# Fitting an antibody to an ASCH domain protein

The target was an ASCH domain-containing protein from Pseudomonadota, and the sequence used may represent just one domain of it. The site lay across a set of strands, with a helical patch on one side and a loop on the other.

Target sequence: MAVFFAKAISKDEASDAIVVSFGREWLKKIKEKEVSLVIRRRAPVKIEPRLMYMHFNYPYGAICARAKIESLEKISLNTALENAEQLSLTKEEISQYFGVLDDIYCYKVSGIVFSKKPITTSEFNSRLKYHPPQSFIVLSIKATIVLNEMWADVAAKAELYRD

The binder was an antibody Fv, with its heavy and light chains each numbered sequentially from the first residue.

Starting design: VH: EVQLVQSGAEVKKPGSSVKVSCKASGYIFRGYNINWVRQAPGQGLEWMGEIKTYDGETFYAQKFQGRVTITADKSTSTAYMELSSLRSEDTAVYYCARPNIVLAFYGAMVYWGQGTTVTVSS VL: DIQMTQSPSSLSASVGDRVTITCRISENIKNYLAWYQQKPGKAPKLLIYAASKLADGVPSRFSGSGSGTDFTLTISSLQPEDFATYYCQHGRKTPLTFGQGTKLEIK

Modelled complex:
Amino acid sequence: MAVFFAKAISKDEASDAIVVSFGREWLKKIKEKEVSLVIRRRAPVKIEPRLMYMHFNYPYGAICARAKIESLEKISLNTALENAEQLSLTKEEISQYFGVLDDIYCYKVSGIVFSKKPITTSEFNSRLKYHPPQSFIVLSIKATIVLNEMWADVAAKAELYRD
Amino acid sequence: EVQLVQSGAEVKKPGSSVKVSCKASGYIFRGYNINWVRQAPGQGLEWMGEIKTYDGETFYAQKFQGRVTITADKSTSTAYMELSSLRSEDTAVYYCARPNIVLAFYGAMVYWGQGTTVTVSS
Amino acid sequence: DIQMTQSPSSLSASVGDRVTITCRISENIKNYLAWYQQKPGKAPKLLIYAASKLADGVPSRFSGSGSGTDFTLTISSLQPEDFATYYCQHGRKTPLTFGQGTKLEIK
């Protein structure tokens, strides 16, 4: 008799899209400067992220941009300090945020697209249970589909073809 | 940790082709240029070309244009360099190399494969 | 192609000596200059990038200077493990090119 095997729940529900939180000052900085590197203490280890939705903290409380993730790699504190200008940070800011023993994860991003209208936490929650991350979250496939649809409604016309 | 592991040594006849592989592993995601550099016995380093693993765009040194093909397979994190119409002058150690995320900006290569010896003899 | 000329092509020195190797470039490459060390049978090891920035794990006795067309690698106090061949490399644009190399030998 053939035995029916129930498979363990797979982690393939995770997509390659993430949401990353930024302080309020970064919305202007990203619009005004060519920001290509983003550093964080933590990053996903089980997936290779390809798409970053950018959430901006109070007073925005919303996703206002997204970018392609070209790469993600751990870097040393020495490398970060020697290249502070490329990171759009001062050496003091890097030293205050990272300790000698902290991991530093560096995302290289490109093709930053700004929404015409922010996707607020409230609006996203109306379609899918969602809380803004302290640092980042990996979106499920379902959440990614929902957010991609909402993004298509608010994206600038040209950015839809740069994907 | 990052590793670039290359395929083994090869002995080839003039006029044939060789395809060297370079498999990347470690806590590293896609998006790095993979460079190929060769070194003939007793000679200096010679850049052959690169591939942007993100989109597959390639750039070759003029000396190798038409004879070299560099490819990448994202699903296996492996780059390949194929050199055709081999001559005795192509006897060399062939290296793959890549930058890290910051060093890519400067065109500097921090991770190197162990090298693959290709010997072309009649 | 951007031509790179290293000087000297070979050099004899003793442990403890200060050594200077130069790289002259056929056009302005800003600070897009790297220095590598290579020992026989081994892959090159990155020492310096962006003309003057020390790569991770490289001893502080190594330093780089220069910009534009003239660059210098300095080893402030030679150690036994420093006897090797040194290459400069530009990263300004493709094609990338290497200098001819400088062989540093024990006197």

Every structure and outcome here came from computer prediction rather than measurement, so real binding may differ.

Below, binder residues carry the label heavy or light, and unlabelled residues belong to the target. In the starting model, heavy CDR1 faced the loop around P44 and P49, heavy CDR3 stretched from strand residue E73 to helix residue Q86, and the light chain met S76 through N83. Each variant was built on the current lead, the best design up to that point, and compared with it.

## Heavy CDR3, the light chain and the helical patch

For this binder, combining heavy R98F, heavy N100T and light D56E was predicted to hinder binding severely. Heavy R98 had formed a salt bridge with E73, heavy N100 had grazed the same residue, and light D56 had hydrogen-bonded to S76, N78 and T79. The variant could not be placed reliably on the target, leaving no new contacts to read. Phenylalanine cannot form a salt bridge, but with simultaneous changes no single mutation could be blamed. The starting design remained the lead.

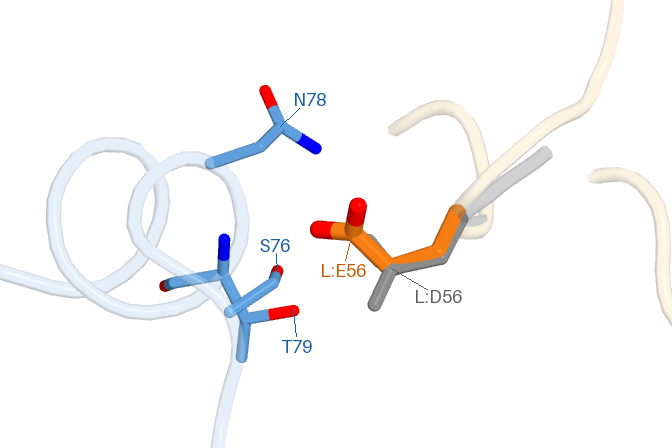
Light D56E, laid onto the earlier pose near S76, N78 and T79, with the old side chain gray, the new one orange and target residues blue. Here and below, any dashes link polar atoms that lie close in one sampled model; the description keeps to bonds found in a majority of the models.

With heavy F105N, the model suggested a much tighter binder. Both the phenylalanine and the asparagine rested against Q86, while heavy V102 gained a backbone hydrogen bond to Q86 and heavy Y54 stopped packing against K68. The swap may have let CDR3 settle differently against the helix, though these contacts hardly explained so large a gain. This variant became the current lead.

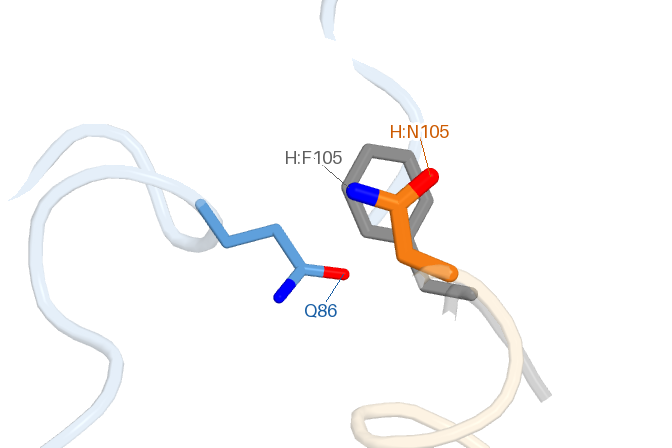
Heavy F105N beside the target's Q86.

Judged against that lead, a variant carrying heavy I28T, heavy K52N and heavy V102I had a far looser predicted hold. Threonine at heavy 28 kept the contact with E48 but lost the one with L72, a hydrophobic partner better suited to isoleucine. Heavy 52 had no lasting contact in either form. Heavy I102 still lay against I75, T79 and N83, but without the backbone hydrogen bond to Q86. The damage could not be apportioned, and none of these mutations was kept.

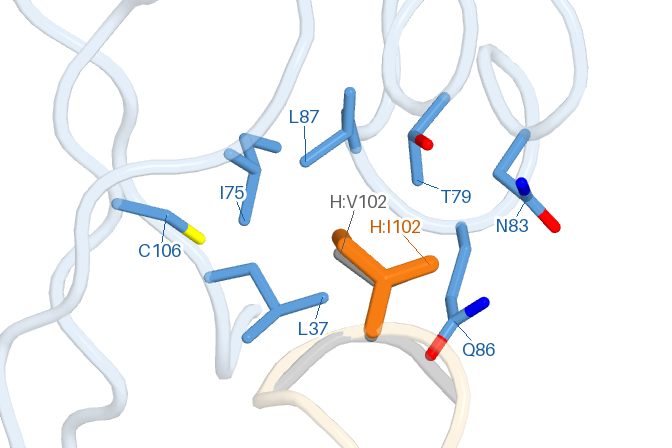
Heavy V102I among L37, I75, T79, N83, Q86, L87 and C106.

As for heavy V102F, the binder ended up much worse in the prediction. The ring kept valine's contacts with I75, T79 and N83 and extended to L37, Q86 and L87, and heavy I101 also reached L37. However, the backbone hydrogen bond to Q86 disappeared, as did heavy Y54's contact with E70. The ring was probably too bulky for this partly hydrophobic hollow, touching more residues while disturbing the fit. Valine stayed.

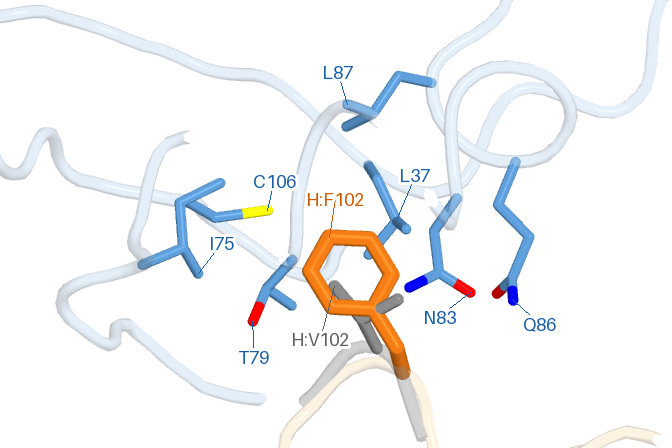
Heavy V102F with L37, I75, T79, N83, Q86, L87 and C106 around it.

Light Y49R was expected to hinder binding badly. This framework tyrosine had hydrogen-bonded to N83, and with arginine in its place the model found no trustworthy arrangement of the complex. Arginine can donate hydrogen bonds too, so the result hinted that the ring's shape and the placement of its hydroxyl mattered. The tyrosine was retained.

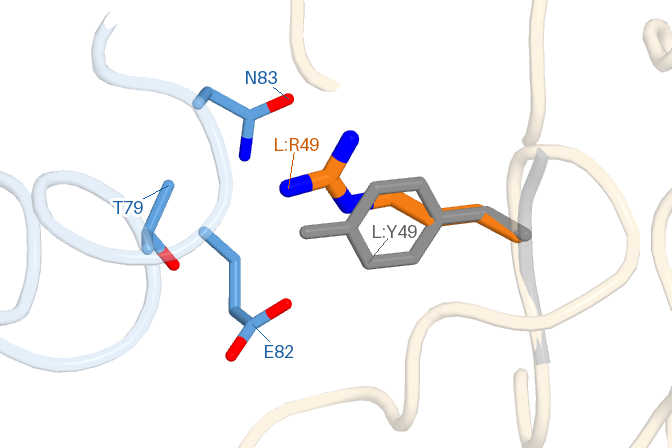
Light Y49R, laid onto the earlier pose near T79, E82 and N83.

Heavy N100T, this time alone, gave a binder likely to be far looser than the current lead. The asparagine had only brushed E73 and T79, yet the variant again lacked a reliable pose. Such faint contacts did not explain the loss, although a threonine, branched close to the backbone, might have altered the shape of CDR3. This mutation could have been enough to sink the opening variant, and it was discarded.

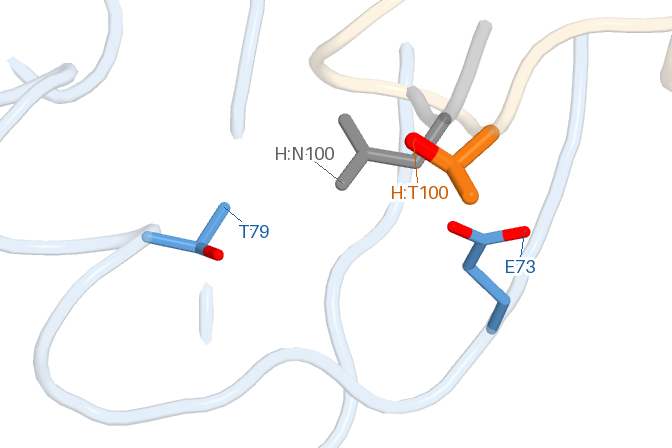
Heavy N100T near E73 and T79.

## Heavy CDR1 along the loop and strand

Next to the current lead, heavy F29R had a firmer modelled hold. The phenylalanine had touched E48, P49 and L72 in the starting design, but had no steady partner in the lead. Arginine hydrogen-bonded to the backbone of V45, lay against L72 and paired its own backbone with that of L72. Heavy R30 also gained a backbone hydrogen bond to E48.

Arginine seemed well suited here, with a long stem to cover a leucine and a tip that can donate hydrogen bonds to a loop's exposed carbonyls. The variant became the new lead.

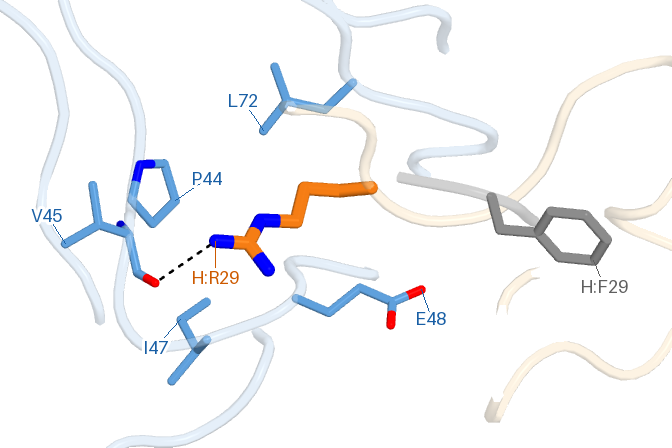
Heavy F29R, with the old binder laid onto the new pose, near P44, V45, I47, E48 and L72.

When heavy R29Y, heavy R30E and heavy N105S came together, predicted binding ended up far worse. Tyrosine at heavy 29 kept the backbone pairing with L72 and hydrogen-bonded to R50, but lost the bond to V45. Heavy R30, though close to the like-charged R50, had formed a salt bridge with E48 and a hydrogen bond to the I69 backbone, whereas glutamate merely grazed E70. Serine at heavy 105 lost the hydrogen bond that asparagine made to Q86 in the lead.

Heavy Y27 also let go of P44, L72 and K74, and new light-chain bonds to N78 and T79 evidently did not compensate. Much of the CDR1 network had unravelled, with no one mutation isolated as the cause. The lead was unchanged.

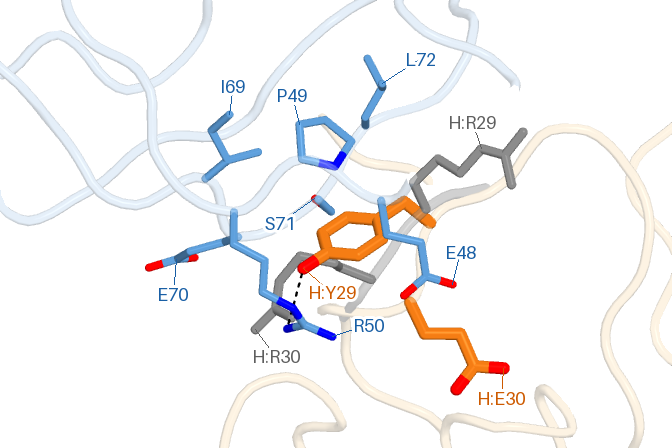
Heavy R29Y and heavy R30E beside E48, P49, R50, I69, E70, S71 and L72.

## The rim of the heavy-chain contact surface

For this binder, heavy Y54K was predicted to be roughly neutral. The CDR2 tyrosine had leaned on E70, and lysine formed a salt bridge with it instead. Heavy R30 gained hydrogen bonds to the backbones of P49 and E70, while heavy G31 lost its backbone pairing with E70. Gains and losses may have cancelled, and exposed salt bridges often add little because water competes for both charges. Tyrosine stayed.

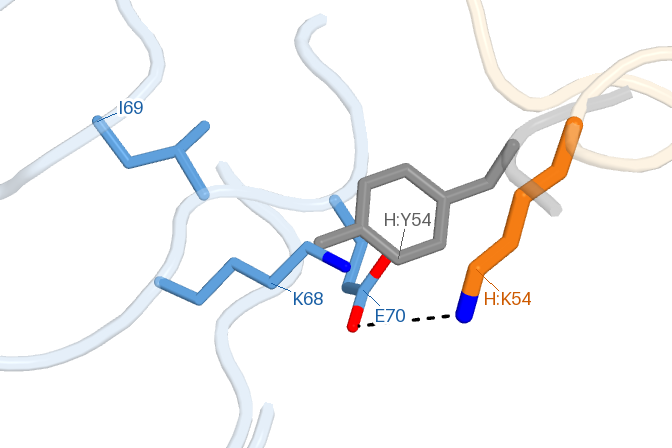
Heavy Y54K near K68, I69 and E70.

Heavy M109L left the binder likely on par with the current lead. Neither methionine nor leucine at this CDR3 position made a persistent contact with the target, consistent with a conservative swap away from the interface. It was not carried forward.

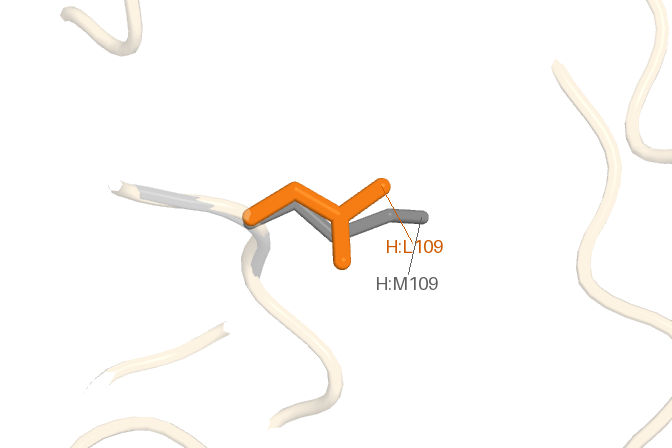
Heavy M109L, with no target residue close enough to be drawn.

Compared with the current lead, heavy Y54R held on neither more firmly nor more loosely in the model. Arginine kept tyrosine's packing against E70 and added a salt bridge, but brought its positive charge close to K68. Heavy R29 gained a hydrogen bond to the I47 backbone, while heavy R30 lost its salt bridge with E48. As with lysine, pairing with E70 brought no apparent net benefit, and the lead stood.

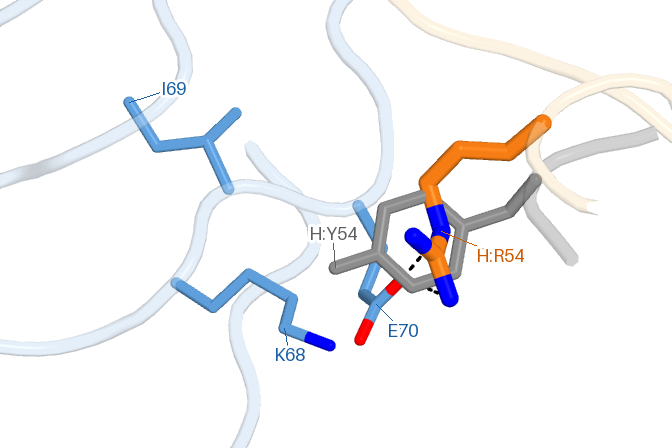
Heavy Y54R near K68, I69 and E70.

## The strand face and the helix beside it

As for heavy Y27M with heavy R30N and heavy I101R, the computed binding was much worse. Heavy Y27 had hydrogen-bonded to the P44 backbone and nestled against L72, K74 and the target's Y105, while methionine found no steady partner. Asparagine at heavy 30 kept only a faint touch on E48. Heavy I101 had covered S71, E73, C106, Y107 and K108, whereas arginine made only backbone hydrogen bonds to S71 and E73.

The whole binder shifted, and heavy R29 and heavy G31 lost their backbone pairing with the strand. A positive charge may have been a poor match for the patch beside K108, but the effects could not be separated. The variant was dropped.

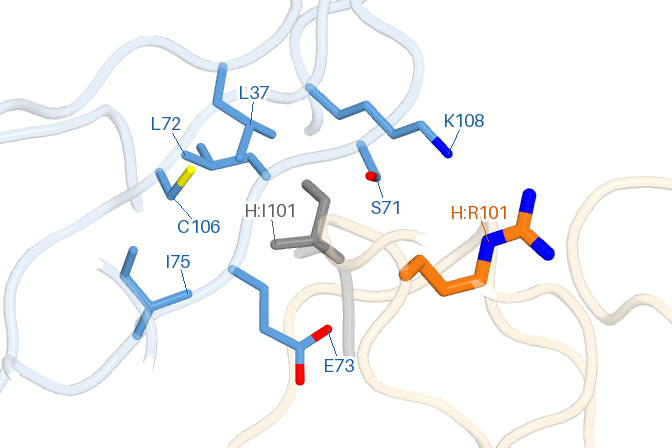
Heavy I101R among L37, S71, L72, E73, I75, C106 and K108.

On its own, heavy V102I was predicted to make little difference. Isoleucine touched I75, T79 and N83 just as valine did, and light K53 gained a salt bridge with E85. The hollow apparently had room for an extra carbon, though not for a ring. This pointed toward heavy I28T or heavy K52N as the trouble in the earlier combination, with the caveat that the lead had changed since. Valine was kept.

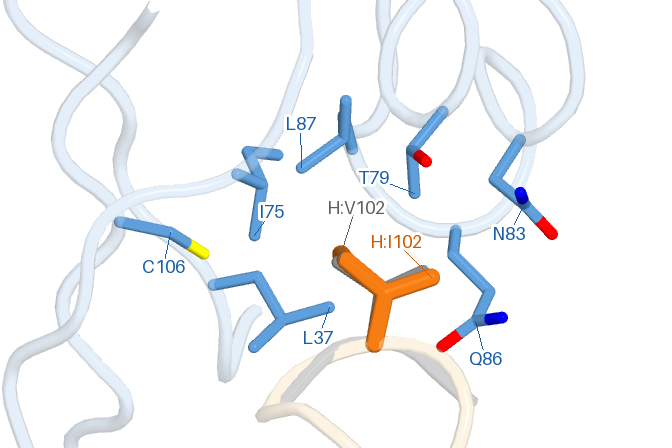
Heavy V102I surrounded by L37, I75, T79, N83, Q86, L87 and C106.

Heavy R98K, heavy I101L and heavy N105Y together gave a binder likely tighter than the current lead. Lysine preserved the salt bridge with E73. Leucine covered much the same strand surface as isoleucine, adding L72 while giving up Y107 and the backbone hydrogen bond to E73. Tyrosine rested against Q86 without asparagine's hydrogen bond, so a ring was evidently acceptable at heavy 105.

Nearby, heavy I28 reached E73, heavy N100 met I75 and the backbone of heavy G31 bonded to S71, although heavy R30 lost its salt bridge with E48 and its bond to I69. The gain may have come from a snugger overall seating, and it belonged to the set as a whole. All three mutations went into the new lead.

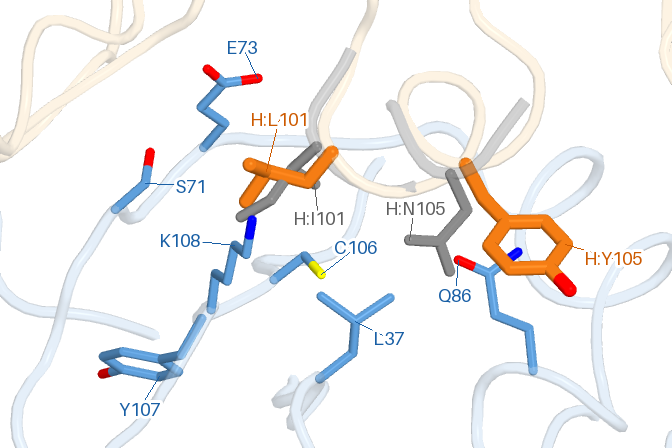
Heavy I101L and heavy N105Y with L37, S71, E73, Q86, C106, Y107 and K108.

Set against this lead, the variant with heavy R29T, heavy L101I and heavy Y106T had a looser predicted hold. Heavy R29 had reached the backbones of V45 and I47 and paired with L72. The shorter threonine lost these bonds, instead touching E48 and S71 and bonding to the E70 backbone, while heavy R30 came away from P49, E70 and S71.

Isoleucine at heavy 101 restored the Y107 contact and the bond to E73. Heavy 106 went from skimming N83 and Q86 to no steady contact, and heavy Y105 gained a hydrogen bond to N83. Losing arginine's reach was a plausible cause, though it was not tested alone. The lead stayed.

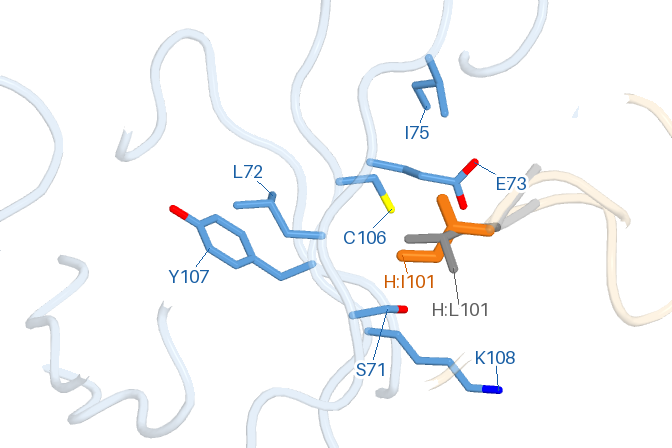
Heavy L101I against S71, L72, E73, I75, C106, Y107 and K108.

With light Y49L, the binder ended up binding worse in the model. Leucine has no hydroxyl to replace tyrosine's hydrogen bond to N83, and it made only glancing contact there. Heavy V102 also lost touch with I75. Together with the arginine result, this suggested that the position needed tyrosine's combination of ring and polar tip, which was retained.

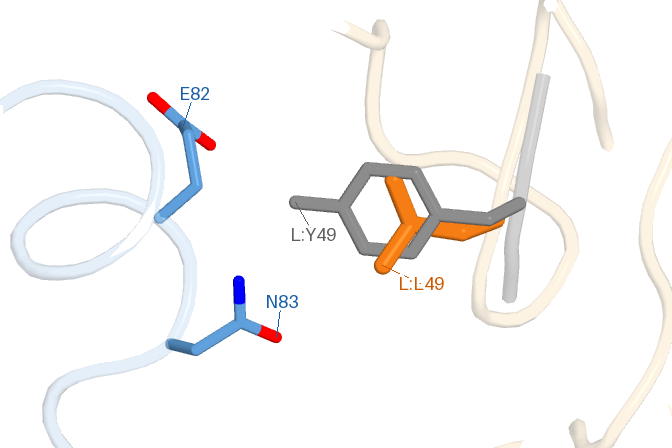
Light Y49L near E82 and N83.

## The assembled interface

The best design overall was the one that added heavy R98K, heavy I101L and heavy N105Y. Relative to the start, it carried heavy F29R, heavy R98K, heavy I101L and heavy F105Y, with the light chain unchanged. It was predicted to bind far better than the starting design, and its interface was modelled with confidence.

Final design: VH: EVQLVQSGAEVKKPGSSVKVSCKASGYIRRGYNINWVRQAPGQGLEWMGEIKTYDGETFYAQKFQGRVTITADKSTSTAYMELSSLRSEDTAVYYCAKPNLVLAYYGAMVYWGQGTTVTVSS VL: DIQMTQSPSSLSASVGDRVTITCRISENIKNYLAWYQQKPGKAPKLLIYAASKLADGVPSRFSGSGSGTDFTLTISSLQPEDFATYYCQHGRKTPLTFGQGTKLEIK

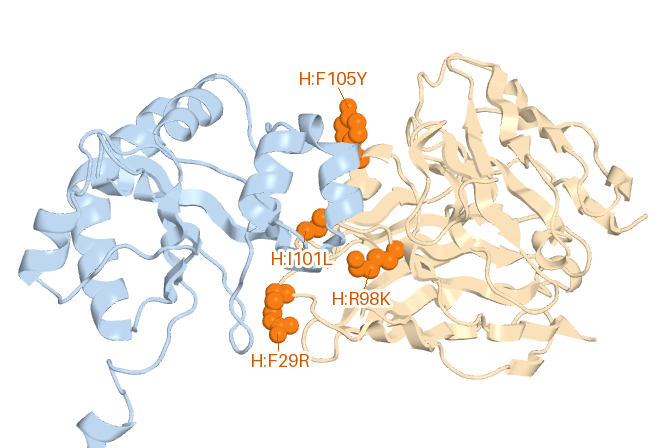
The whole final complex, with the target pale blue, the binder pale orange and side chains that differ from the start shown as orange spheres.

## What this target wants

Along the loop and strand, the predictions favored arginine at heavy 29, long enough to reach the V45 and I47 backbones while the CDR1 main chain paired with E70 and L72. Heavy Y27 and heavy R30 flanked it with broad contacts, though their replacements were only tested in combinations.

In heavy CDR3, the favored designs had a positive residue at heavy 98 for E73, leucine or isoleucine at heavy 101 over the strands, and valine or isoleucine at heavy 102 beside I75. Asparagine was preferred to threonine at heavy 100. Heavy 105 faced Q86, with asparagine or, alongside other changes, tyrosine. On the helical patch, the predictions favored light Y49 for N83, with light K53 and light D56 supplying further hydrogen bonds.

The models argued against a bulky ring at heavy 102, threonine at heavy 100, and arginine or leucine at light 49. Adding a salt bridge to E70 from heavy 54 brought no predicted gain, a reminder that a new contact had to be weighed against the ones it displaced.